Side-chain substitutions in a minibinder against ThiS

The starting design was a 78-residue minibinder that lay with its first and third helices against the sulfur transfer protein ThiS from the Terrabacteria group. All structures and binding outcomes here are a model's in silico predictions, not measurements.

Target sequence: MPTIRIPNPLRPYVDGQAEVPVNGATVAAALDDMLAQYPAFRPHLCKDDGSLRAFVNLFLDGSNVRDLQGLDTPLAPGDILNLVPSIAGG

Starting binder sequence: SNEGKTVLSDDEDDRLMEKIGKLVNRVVREEGLTVEETIRKILGLVAPMNGVPDALDRIVVFIEWFHETVINQIKAAQ

On binder helix 1, D10 rested against target K47 near the like-charged D48, D13 formed a salt bridge with target R53, and M17 and N25 met target F55 and I87, respectively. On helix 3, W65 nestled among target P7, L10, V56, L83, V84 and P85. Around it, binder R58, V61 and F62 covered target Y13, H44 and F55, binder E64 and E68 lay by target P9, and binder F66 and T69 reached target P85 and I87. Each substitution below was made in the binder, starting from the best design so far, the incumbent.

The variant M17→F/V61→Y was far less likely to bind than the start, by the model. The methionine had touched target F55, and the valine target Y13. No reliable pose emerged, and although larger rings may have crowded the interface, neither substitution could be blamed alone.

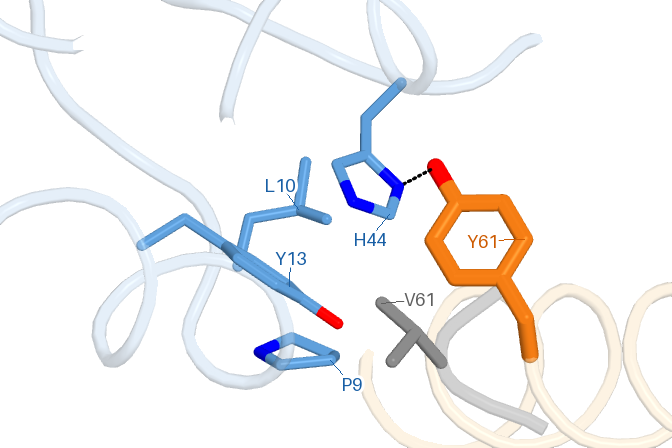
V61→Y beside target L10, Y13 and H44, with the old side chain gray, the new one orange and target residues blue. In every panel, a dashed line is a polar contact in that particular model; the discussion ignores those that don't recur across predictions.

D10→K made predicted binding much less likely. Lysine removed the like-charge pairing with target D48 but brought a positive charge toward target K47 and R53. Repulsion there is a plausible cause, though the model could not place the binder with confidence.

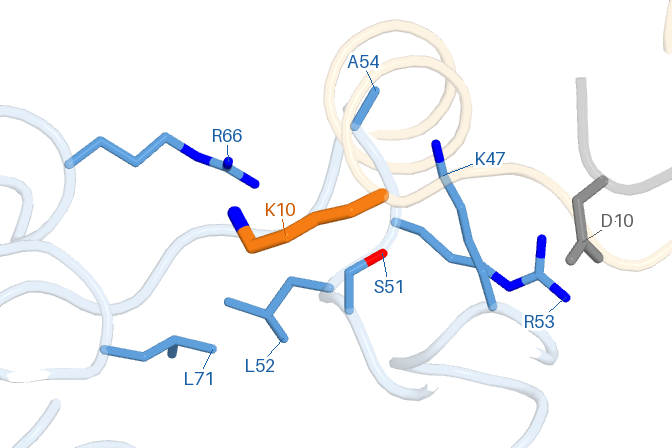
D10→K laid onto the earlier pose, near target K47 and R53.

With D14→P, the modelled chance of binding fell sharply. The aspartate had only grazed target K47 and A54, yet its replacement left no dependable pose. Proline lacks a backbone amide hydrogen and may have disturbed helix 1, besides removing a charge.

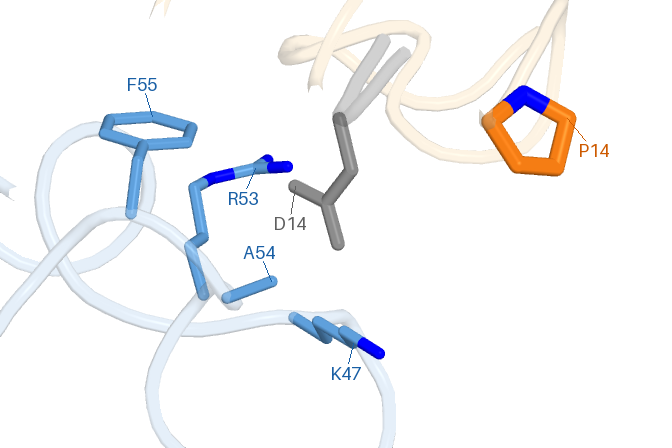
D14→P laid onto the earlier pose, near target K47, R53 and A54.

D14→A was also far less likely to bind in the model, and its placement was uncertain. Alanine suits helices well, so this result suggested that the aspartate itself mattered, perhaps through attraction to the target's basic loops.

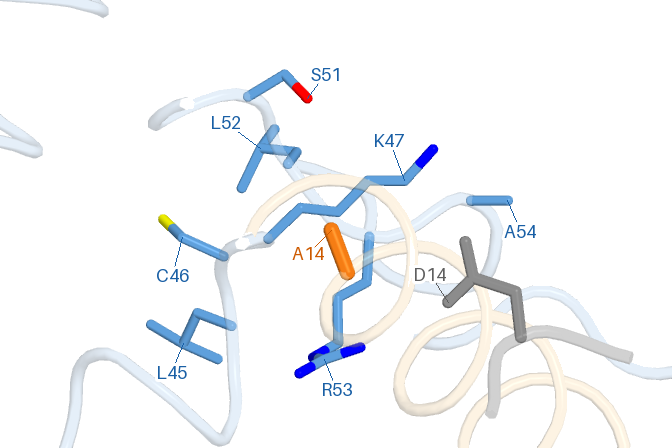
D14→A laid onto the earlier pose, near target K47, R53 and A54.

The pair D13→E/D14→A greatly lowered the predicted likelihood of binding. Glutamate kept the charge that had paired with target R53, but no trustworthy complex formed. The alanine had been enough to cause such a drop alone, so little could be learned about the glutamate.

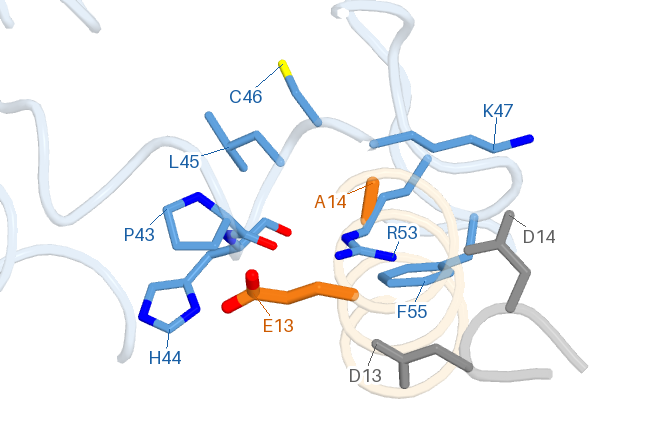
D13→E/D14→A laid onto the earlier pose, near target K47, R53 and F55.

The model judged W65→Y much less likely to bind and found no convincing pose. Tryptophan had spanned the hydrophobic pocket running from target P7 and L10 to P85. Tyrosine, although aromatic, probably filled less of it while adding a hydroxyl to nonpolar surroundings.

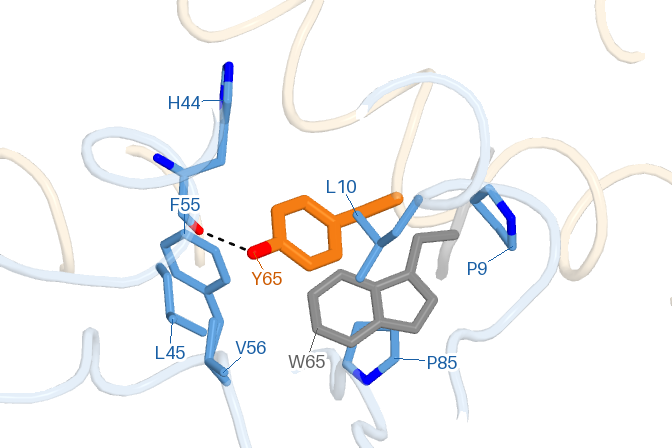
W65→Y among target L10, V56 and P85.

R58→D/T69→V left the design far less likely to bind, by the model. The arginine had leaned on target H44 near the like-charged R53, and the threonine on target P85 and I87. Reversing that charge and adding hydrophobicity both looked chemically reasonable, and without a reliable pose the contacts did not explain the loss.

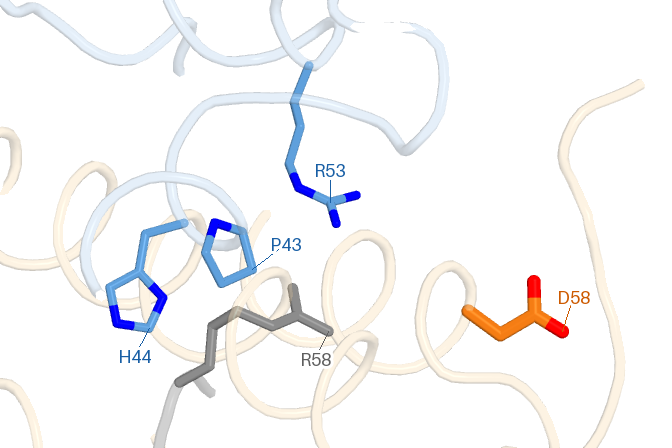
R58→D laid onto the earlier pose, near target P43, H44 and R53.

V61→L was more likely to bind, by the model, and became the incumbent. Valine had reached only target Y13, whereas leucine also met target L10 and H44, and binder R58 gained a hydrogen bond to that histidine. The longer aliphatic side chain seemed to fill this hollow more completely.

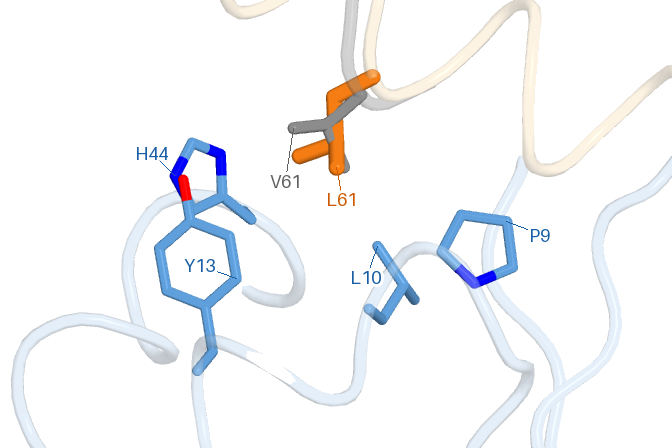
V61→L beside target L10, Y13 and H44.

On that incumbent, L61→W sharply reduced the computed chance of binding. Tryptophan kept leucine's partners, added target F55 and hydrogen-bonded to target H44. Elsewhere, however, binder D14 lost target A54, binder N25 lost target I87, and binder R58 lost its hydrogen bond. The bulky ring apparently gained local contacts at the expense of the wider fit.

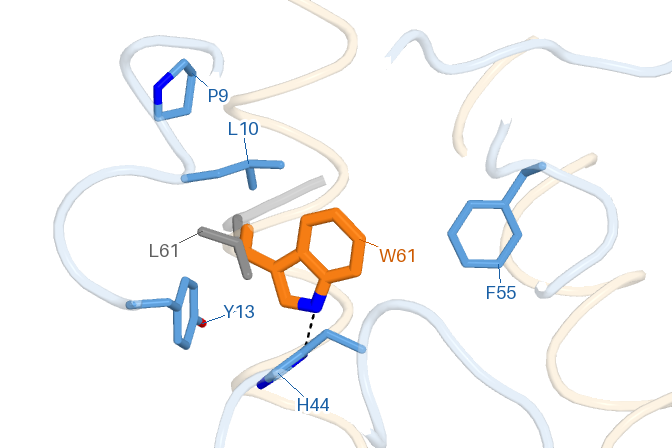
L61→W beside target L10, Y13, H44 and F55.

L61→H/V70→Y was predicted to be far less likely to bind. Leucine had fitted against target L10, Y13 and H44, and valine against target I87. Either more polar ring might have spoiled that packing, but the model settled on no clear arrangement.

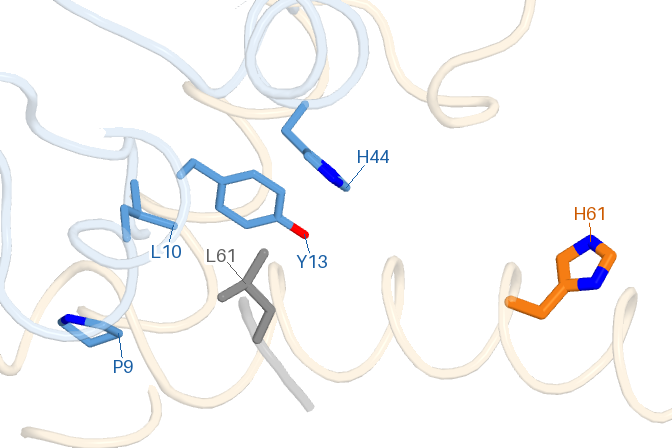
L61→H laid onto the earlier pose, near target L10, Y13 and H44.

E64→G left the modelled likelihood of binding about the same and was not kept. Glutamate had rested on target P9, which glycine scarcely reached, suggesting that this contact contributed little.

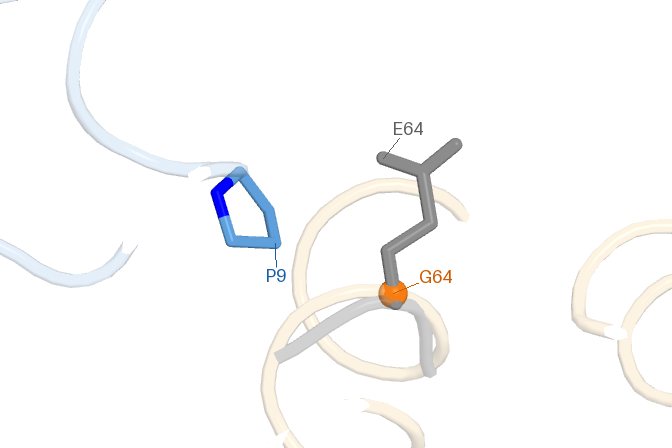
E64→G beside target P9.

E18→L made binding more likely in the model and joined L61 in the incumbent. Glutamate had made no consistent target contact, while leucine settled against target A54 and F55, and binder D14 gained contact with target R53. A nonpolar side chain here presumably extended the hydrophobic interface next to the charged patch.

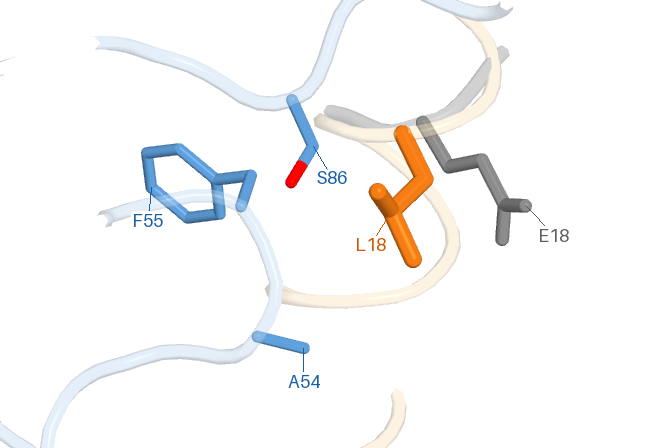
E18→L beside target A54, F55 and S86.

After D11→W, predicted binding was much less likely. Aspartate had only brushed target K47, and the variant had no secure pose. Lost attraction to that lysine or added bulk could have been responsible.

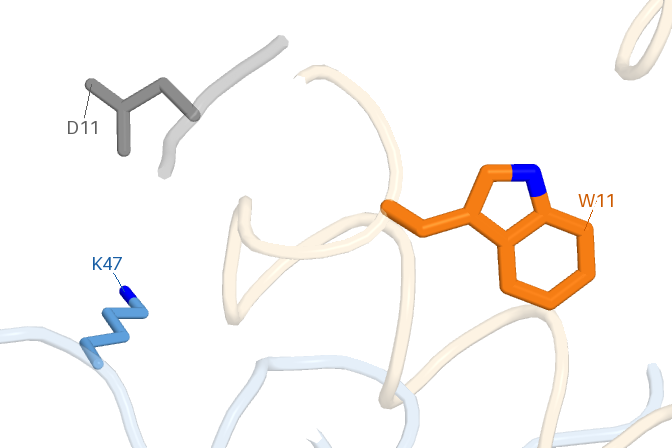
D11→W laid onto the earlier pose, near target K47.

For D13→N/E68→K, the computed chance of binding dropped steeply, with no reliable placement. Asparagine removed the charge that paired with target R53, and lysine replaced a glutamate that had hydrogen-bonded to the side chain and backbone of target N8. Either loss might have sufficed.

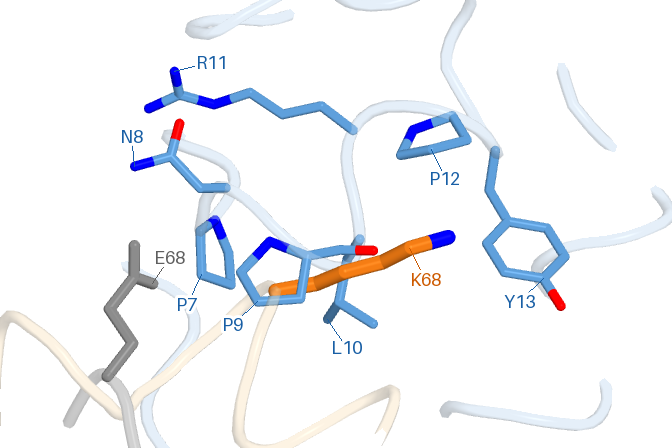
E68→K laid onto the earlier pose, near target N8, P9 and R11.

F66→L was less likely to bind, by the model. Phenylalanine had touched target F55, P85 and I87, of which leucine retained only P85. Binder F62 moved from target H44 to P85, and binder R58 lost its hydrogen bond to target H44. The rearranged packing may not have made up for what was lost.

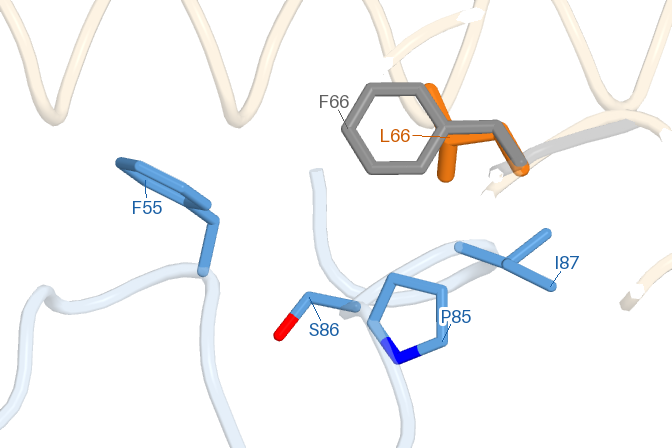
F66→L beside target F55, P85 and I87.

The model found D14→S far less likely to bind. In the incumbent, this aspartate formed a salt bridge with target K47, lay against target R53 and A54, and hydrogen-bonded to the latter's backbone. Serine held no lasting contact and the pose shifted. Together with proline and alanine, it pointed to a need for the carboxylate.

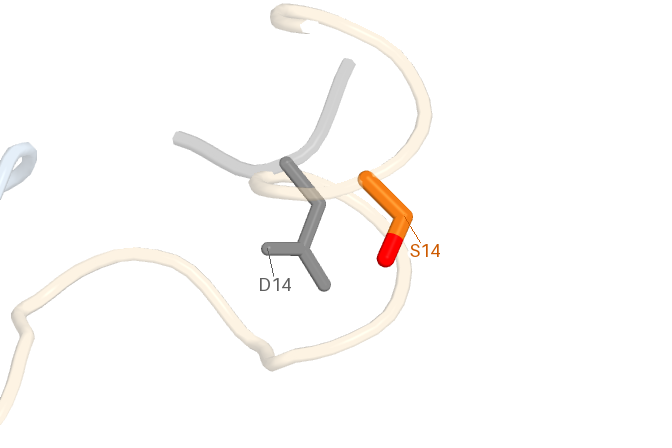
D14→S, with the old binder laid onto the new pose and no target residue close enough to draw.

D13→E/F66→A raised the predicted likelihood of binding, and both substitutions were carried forward. Glutamate preserved the salt bridge to target R53, while alanine left target F55 and only skimmed P85 and I87. Binder D14 gained target F55, and binder N25 hydrogen-bonded to the backbone of target I87. Binder F62 and R58 changed just as they had with leucine at 66, so those changes could not explain the opposite outcomes. Alanine may have let the helices settle where leucine did not, or glutamate's reach may have helped, but neither was tested alone.

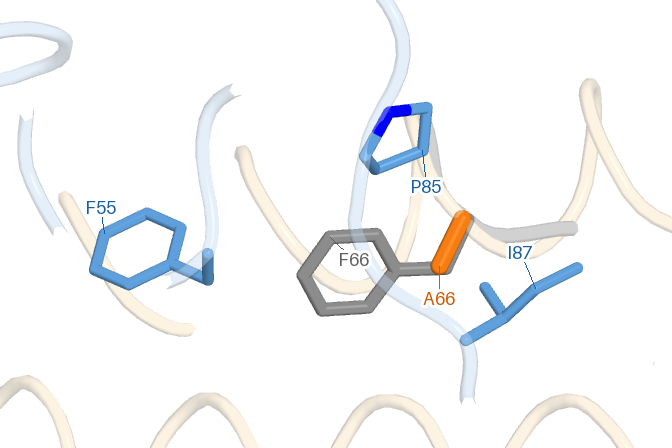
F66→A beside target F55, P85 and I87.

With W65→V, the design became much less likely to bind in the model and lacked a credible pose. Valine probably left most of the pocket around target L10, L83 and P85 empty, consistent with the tyrosine result.

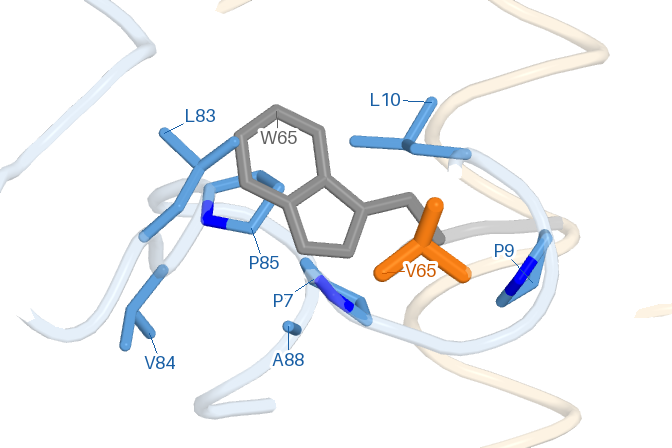
W65→V among target P7, L10, L83, V84 and P85.

L61→V was about as likely to bind as the incumbent, by the model, so leucine stayed. Valine lost target L10 but touched both Y13 and H44, having reached only Y13 at the start. Leucine's earlier advantage therefore seemed to depend on the surrounding interface.

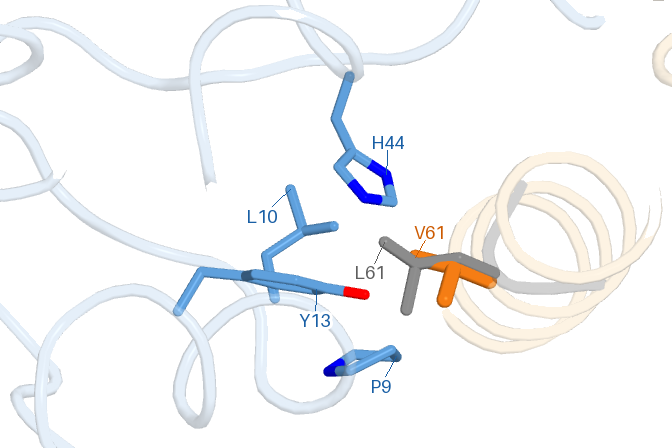
L61→V beside target L10, Y13 and H44.

The best design overall carried D13→E/E18→L/V61→L/F66→A. It had a confidently predicted interface and was, by the model, far more likely to bind than the start.

Final binder sequence: SNEGKTVLSDDEEDRLMLKIGKLVNRVVREEGLTVEETIRKILGLVAPMNGVPDALDRIVLFIEWAHETVINQIKAAQ

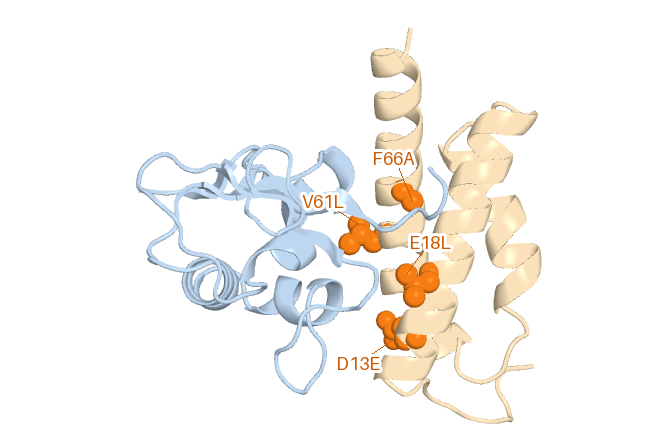
The whole final complex, with the target pale blue, the binder pale orange and side chains that differ from the start as orange spheres.

Against this target, the predictions favored an acidic stretch on binder helix 1 facing target K47 and R53, with aspartates at 10, 11 and 14 and an acidic residue at 13. Beside it, they favored nonpolar side chains over target F55, supplied by binder M17, L18 and F62. On helix 3 they favored tryptophan at 65 in the hydrophobic pocket and a modest aliphatic residue at 61, either leucine or, in the final setting, valine. The preferred design also had hydrogen bonds from binder N25 and E68 to target I87 and N8, respectively, though neither residue was tested alone. Binder position 64 tolerated glycine, and alanine at 66 was favored in combination with E13. The changes to avoid, by the model, were removing charge from the acidic stretch, shrinking W65, placing a ring at 61 and putting leucine at 66.